Researcher: The target is CRISPR-associated endoribonuclease Cas2.

Target sequence: MKTRRRRYLVAYDIREPGRLRRICKLMEAHGERLQYSVFICDLNRSELIHLRAAGEKIMNLAVDSVVIVDLGEIGEDRFIFVGHHEDLPTRGPQIV

Starting binder sequence: MSEEERMQAVRLLFKALIADQRFMLEGSPVAVLTFNFRSLATQVGLETADEFAGYLRGVAREQGLAERVSVTADGDIVRVRMVK

Predicted complex (target, then binder):
Amino acid sequence: MKTRRRRYLVAYDIREPGRLRRICKLMEAHGERLQYSVFICDLNRSELIHLRAAGEKIMNLAVDSVVIVDLGEIGEDRFIFVGHHEDLPTRGPQIV
Amino acid sequence: MSEEERMQAVRLLFKALIADQRFMLEGSPVAVLTFNFRSLATQVGLETADEFAGYLRGVAREQGLAERVSVTADGDIVRVRMVK
């Protein structure tokens, strides 16, 4: 049975180097780095719950931050925005 | 949630959104990202996508990106558009 996955954009601000290293390792196991402290993760619901729980065990919630943007479902509903076709998407999927 | 905490979260979100759009702009003169605000409401302590769009526009101005980034909201859907 195919499990539906969604794309998540994840960014974090971790104030202590040891915790930062552990968060980075966790994120590398779940997604691809876009830049320092920013990842794309393609996850189903169970994987997202696991990632959040694991991250919360590492974080110091008083001073650290993480944000997660749900970019939408992955699969045949992709499109790419091309700016010269009346400023509307024309080819390929948006990143979702 | 204090306003300071909210601004910290919003700035972190903006960083993530711009990082994603910079990636897309490597192959296109314009990048557009749409997403549903509902998953973010508790993370930023805001009730509406319109409020959130306003905060994002504020951060864009703060960072000198007001002319390159536009943010709109329609219902719960936020649209972030960036040009090179």
């Amino acid at each position: 049975m195919k499990t539906r996955r969604r794309r998540y954009l994840v960014a974090y601000d971790i104030r202590e180097p040891g915790r930062l290293r552990r968060i980075c390792k966790l994120m590398e196991a779940h997604g691809e780095r876009l830049q320092y402290s920013v990842f794309i993760c393609d996850l189903n619901r169970s994987e997202l719950i696991h990632l959040r729980a694991a991250g919360e065990k590492i974080m110091n919630l008083a001073v650290d931050s993480v944000v997660i943007v749900d970019l939408g479902e992955i699969g045949e509903d992709r499109f790419i925005f091309v700016g010269h076709h009346e400023d509307l998407p024309t080819r390929g999927p948006q990143i979702v | 949630m204090s306003e300071e905490e909210r601004m910290q979260a919003v700035r972190l979100l903006f960083k993530a959104l711009i990082a994603d759009q910079r990636f897309m702009l490597e192959g296109s003169p314009v990048a557009v990202l749409t997403f549903n605000f509902r998953s973010l409401a508790t993370q930023v302590g805001l009730e509406t996508a319109d409020e959130f769009a306003g905060y994002l526009r504020g951060v864009a101005r703060e960072q000198g990106l007001a002319e390159r980034v536009s943010v709109t909201a329609d219902g719960d859907i936020v649209r972030v558009r960036m040009v090179k």

Modeller: All structures and effects on binding here come from computational prediction, not laboratory measurement.

Researcher: Would a binder with L to M at position 17 and A to V at position 19 be preferred over the starting design?

Modeller: No, the start is predicted to bind far better and remains the working design. In its first helix, L17 grazes target L9, while A19 rests against target Q35 and V38. The variant has no reliable placement on Cas2. Branched valine may crowd a spot suited to alanine, but the two replacements cannot be judged separately.

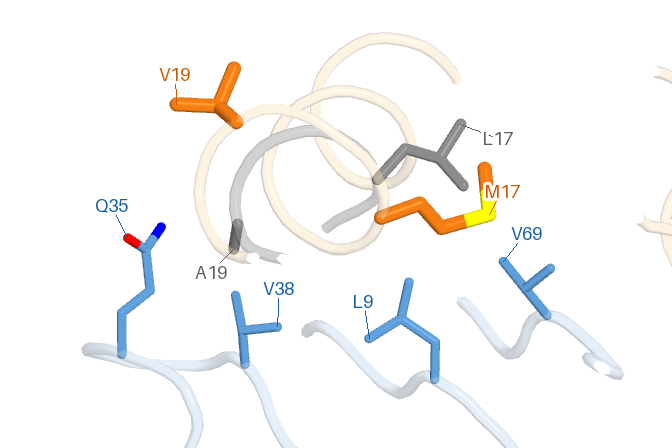
L to M at position 17 and A to V at position 19 are overlaid on the earlier pose, with old side chains gray, new ones orange and target L9, Q35, V38 and V69 blue. Here and below, any dashes link polar atoms that lie close in one sampled model; the text counts only contacts that most of the models share.

Researcher: Does M to W at position 24 make the binder stickier?

Modeller: No, it is predicted to be less sticky. M24, in the first helix, lies against target I95, and with tryptophan the binding arrangement becomes uncertain. A rigid ring may fit there less easily than flexible methionine.

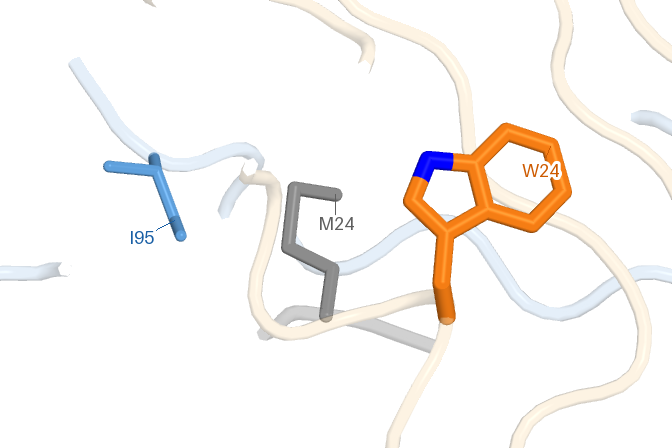
M to W at position 24 is overlaid on the earlier pose beside target I95.

Researcher: Say whether L to K at position 12 with F to W at position 35 raises binding.

Modeller: It doesn't; predicted binding falls sharply. L12, in the first helix, nestles among target A11, Y12, D13, S65, V66 and V67, and F35, in the first strand, meets target V69. No dependable complex emerges for the variant. Burying lysine's charge is probably costly, though the larger ring could also contribute.

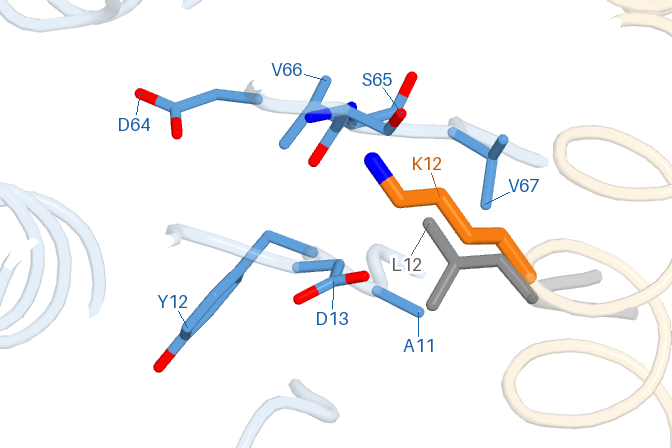
L to K at position 12 is overlaid on the earlier pose among target A11 to D13 and D64 to V67.

Researcher: Compared with the working design, does F to R at position 23 with V to T at position 32 improve binding?

Modeller: Yes, predicted binding improves, and both replacements are carried forward. In the first helix, F23 has no stable partner, whereas R23 leans on target L34. In the first strand, V32 touches target F81, whereas T32 forms a backbone-to-backbone hydrogen bond with target G83. That bond does not use threonine's side chain, and the binder also shifts, so the gain may reflect a new seating rather than either residue alone.

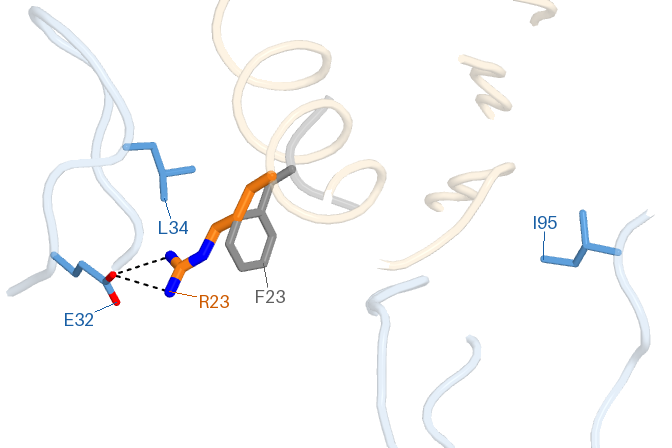
F to R at position 23 is shown with target E32, L34 and I95.

Researcher: Will the target be bound less tightly after L to V at position 40?

Modeller: No, much more tightly in the prediction, so V40 joins the working design. Both side chains reach target V69 from the second helix. Elsewhere, binder S39 gains contact with target D70, and binder M24 loses contact with target H84. The shorter valine may let this helix settle closer while preserving the hydrophobic contact.

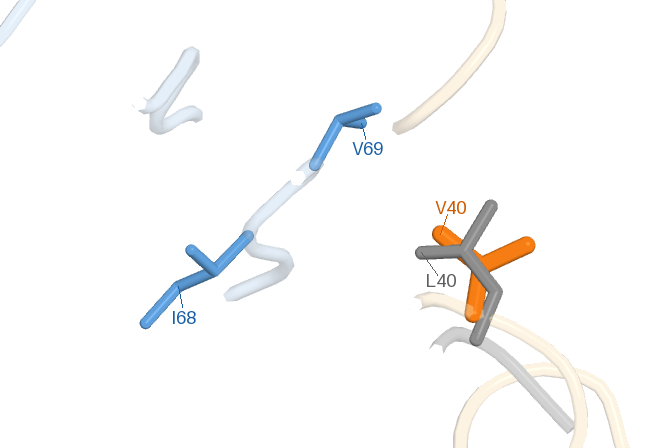
L to V at position 40 is shown with target I68 and V69.

Researcher: Would a design with A to Y at position 16, A to N at position 19 and Q to F at position 43 be preferred?

Modeller: No, the working design is expected to bind far better. Its first helix sets A16 against target L9 and A19 against target L34, Q35 and V38. Q43, in the second helix, hydrogen bonds to the backbone of target I68. The variant cannot be placed reliably. Crowding at the alanine sites and phenylalanine's inability to make that bond are both plausible causes.

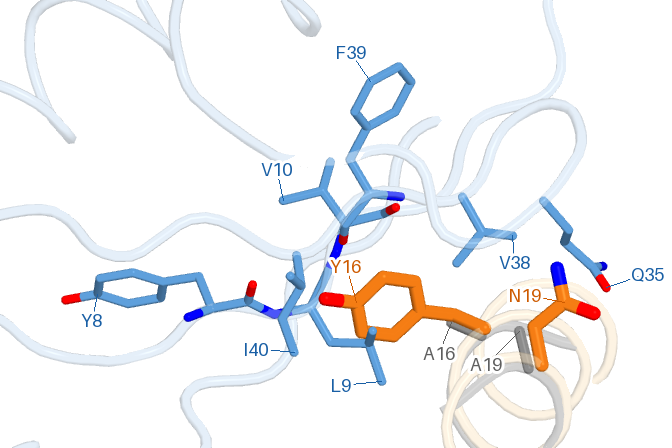
A to Y at position 16 and A to N at position 19 are overlaid on the earlier pose near target L9, Q35, V38 and I40.

Researcher: Does R to G at position 23 with Q to R at position 43 make the binder stickier?

Modeller: No, it is modelled as far less sticky. Binder R23 now sits near target R7, so removing its charge might ease repulsion, yet the variant finds no convincing fit. Glycine may loosen the helix, and arginine may fail to reproduce glutamine's bond to target I68.

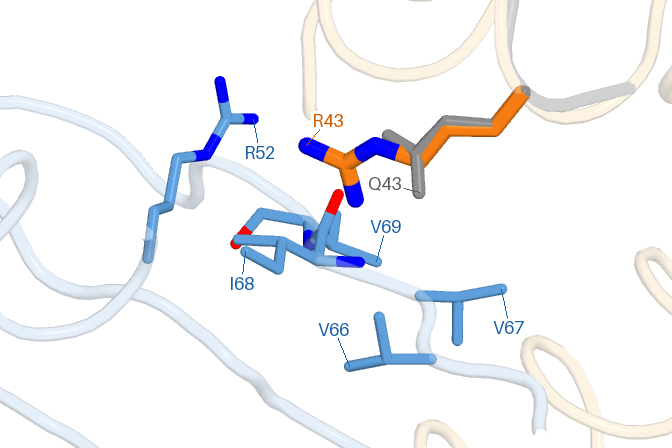
Q to R at position 43 is overlaid on the earlier pose near target R52 and V66 to V69.

Researcher: Say whether A to M at position 16 raises binding.

Modeller: It doesn't; it greatly lowers predicted binding. Alanine fits against target L9, while methionine leaves the binder's placement uncertain. As the only replacement here, it suggests that this site lacks room for a long side chain, even a flexible, hydrophobic one.

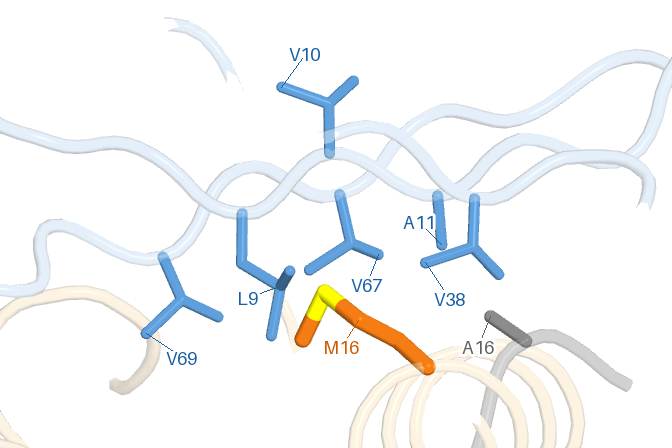
A to M at position 16 is shown with target L9, A11, V38, V67 and V69.

Researcher: Against the present working design, does M to W at position 24 improve binding?

Modeller: No, predicted binding is on a par, so M24 stays. Methionine now has no lasting target contact, and tryptophan reaches target H84 without evident benefit. The same replacement is harmful in the starting design, so its effect seems to depend on how the binder sits.

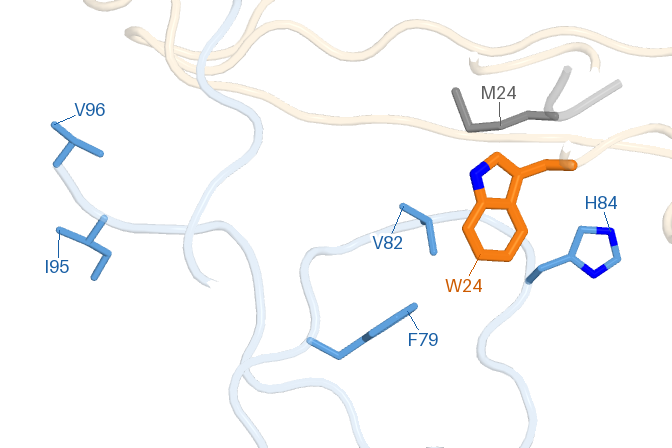
M to W at position 24 is shown with target F79, V82, H84 and I95.

Researcher: Will the target be bound less tightly after Q to E at position 43?

Modeller: Yes, far less tightly, according to the prediction. Glutamine's bond to the backbone of target I68 disappears, and glutamate finds no stable substitute. The two are similar in size, but glutamate is charged and lacks the amide's hydrogen bond donor, which is probably what this site needs.

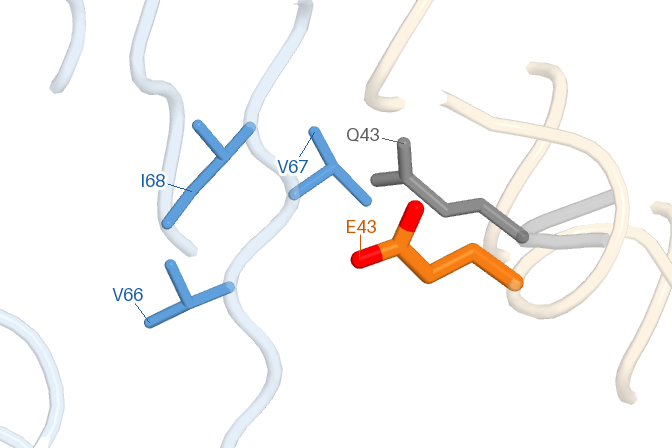
Q to E at position 43 is shown with target V66, V67 and I68.

Researcher: Would a design with A to V at position 16 and Q to S at position 43 be preferred?

Modeller: No, the working design is predicted to bind far better. The variant yields no trustworthy arrangement. Valine may be too bulky beside target L9, and serine too short to reach the backbone of target I68, but their shares of the loss are unknown.

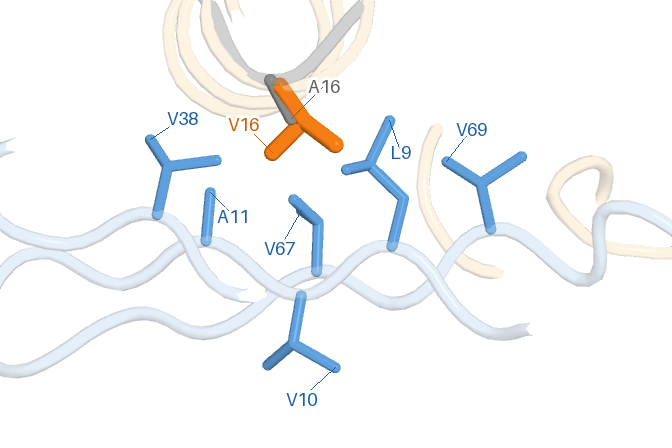
A to V at position 16 is overlaid on the earlier pose near target L9, A11, V38 and V67.

Researcher: Does L to V at position 13 with L to E at position 17 make the binder stickier?

Modeller: No, it is computed to be much less sticky. From the first helix, L13 touches target V67 and L17 brushes target L9; where their replacements would sit is unclear. Valine may shorten a useful reach, while glutamate would bring charge to a hydrophobic surface.

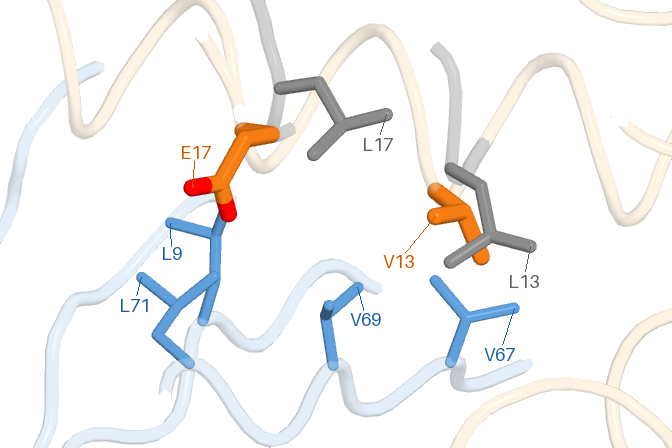
L to V at position 13 and L to E at position 17 are overlaid on the earlier pose near target L9, V67, V69 and L71.

Researcher: Say whether L to F at position 12 with L to G at position 13 raises binding.

Modeller: It doesn't; predicted binding drops steeply. Binder L12 fits among target A11, Y12 and S65 to V67, with binder L13 also covering V67. The variant has no well-defined pose. Phenylalanine may be awkwardly shaped for that pocket, and glycine both removes a side chain and tends to destabilize helices.

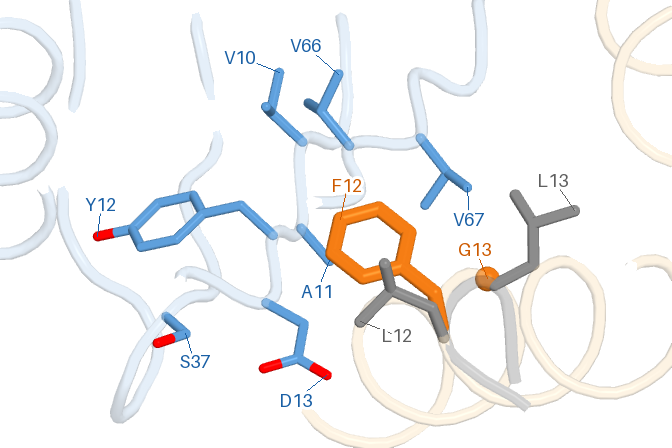
L to F at position 12 and L to G at position 13 are overlaid on the earlier pose near target A11, Y12, V66 and V67.

Researcher: Compared with the working design, does L to I at position 13 improve binding?

Modeller: Yes, modelled binding improves, and I13 is kept. Leucine contacts target V67, while isoleucine reaches both V67 and V69. With size and hydrophobicity essentially unchanged, the different branching appears to suit this strand better.

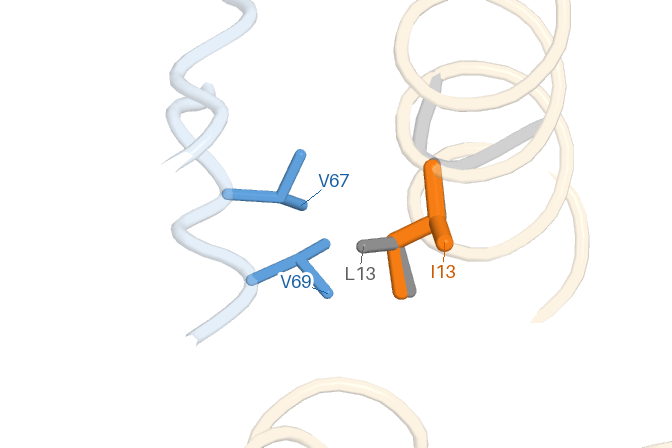
L to I at position 13 is shown with target V67 and V69, with the old binder overlaid on the new pose.

Researcher: Will the target be bound less tightly after L to G at position 12, F to Y at position 35 and S to T at position 39?

Modeller: Yes, the predicted hold is far weaker. In the working design, L12 fills the pocket around target A11 and V67, F35 meets target V69, and S39, in the second helix, touches target D70 and hydrogen bonds to its backbone. The variant's contacts cannot be assigned reliably. Emptying the pocket is a likely cause, although tyrosine's hydroxyl or threonine's methyl could also interfere.

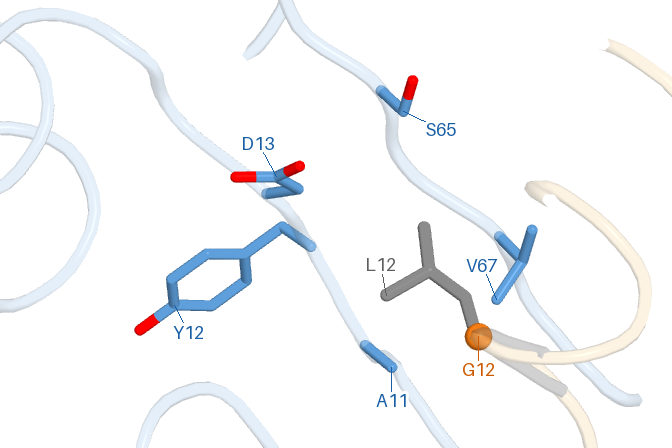
L to G at position 12 is overlaid on the earlier pose among target A11, Y12, D13, S65 and V67.

Researcher: Would a design with E to R at position 5, A to N at position 9 and V to T at position 30 be preferred?

Modeller: Yes, it is predicted to bind better, and all three replacements are kept. Early in the first helix, E5 has no regular partner, whereas R5 hydrogen bonds to target S65 and the backbones of target L61 and D64. Binder A9 only skims target V67, while N9 rests against it and bonds to target S65. Position 30, in the first strand, makes no sustained contact either way. The new polar network plausibly explains the gain, though no replacement is isolated.

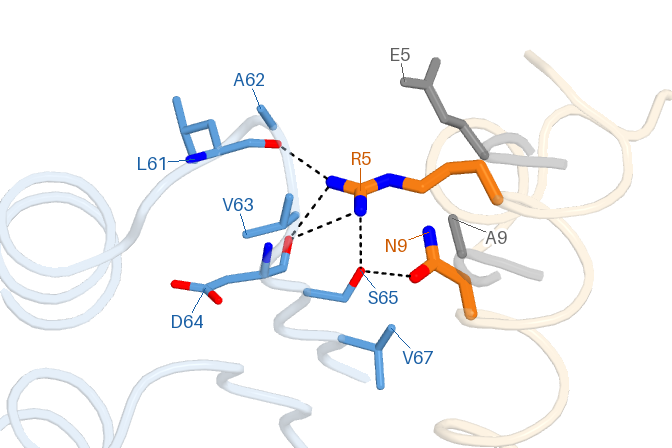
E to R at position 5 and A to N at position 9 are shown with target L61 to S65 and V67.

Researcher: Which design is best overall?

Modeller: That one, with a confidently modelled interface and far better predicted binding than the start. It carries R5, N9, I13, R23, T30, T32 and V40.

Its sequence is: MSEERRMQNVRLIFKALIADQRRMLEGSPTATLTFNFRSVATQVGLETADEFAGYLRGVAREQGLAERVSVTADGDIVRVRMVK

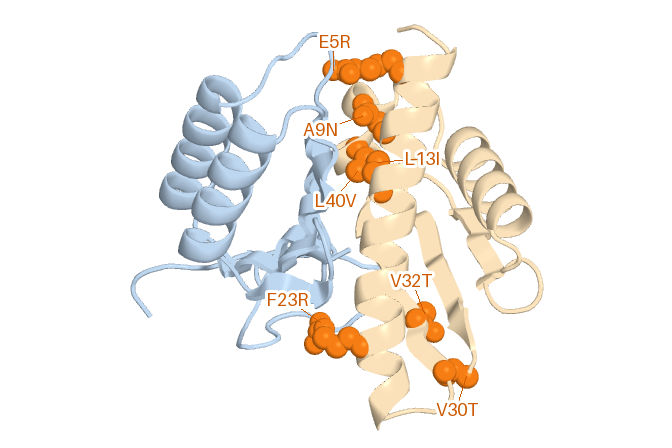
The whole final complex shows the target in pale blue and the binder in pale orange, with side chains that differ from the start as orange spheres.

Researcher: What does this target want from a binder?

Modeller: The predictions favor closely fitted hydrophobic side chains over the target's strands: leucine at binder position 12 in the pocket by target A11, isoleucine at 13 across target V67 and V69, and valine at 40 against target V69. Binder L33 and F35 extend that surface. Alanine is favored at 16, and perhaps at 19, which changes only alongside other positions.

Around this core, they favor hydrogen bond donors: glutamine at 43 for the backbone of target I68 and, as part of a group, arginine at 5 and asparagine at 9 near target S65. Binder Q8 and K15 supply further hydrogen bonds. Binder R23 and T32 are favored as a pair, though the final contacts do not explain why.

The predictions argue most directly against bulk at 16 and glutamate at 43. Combined replacements also caution against charge at 12 or 17, an aromatic ring at 12, and glycine along the first helix.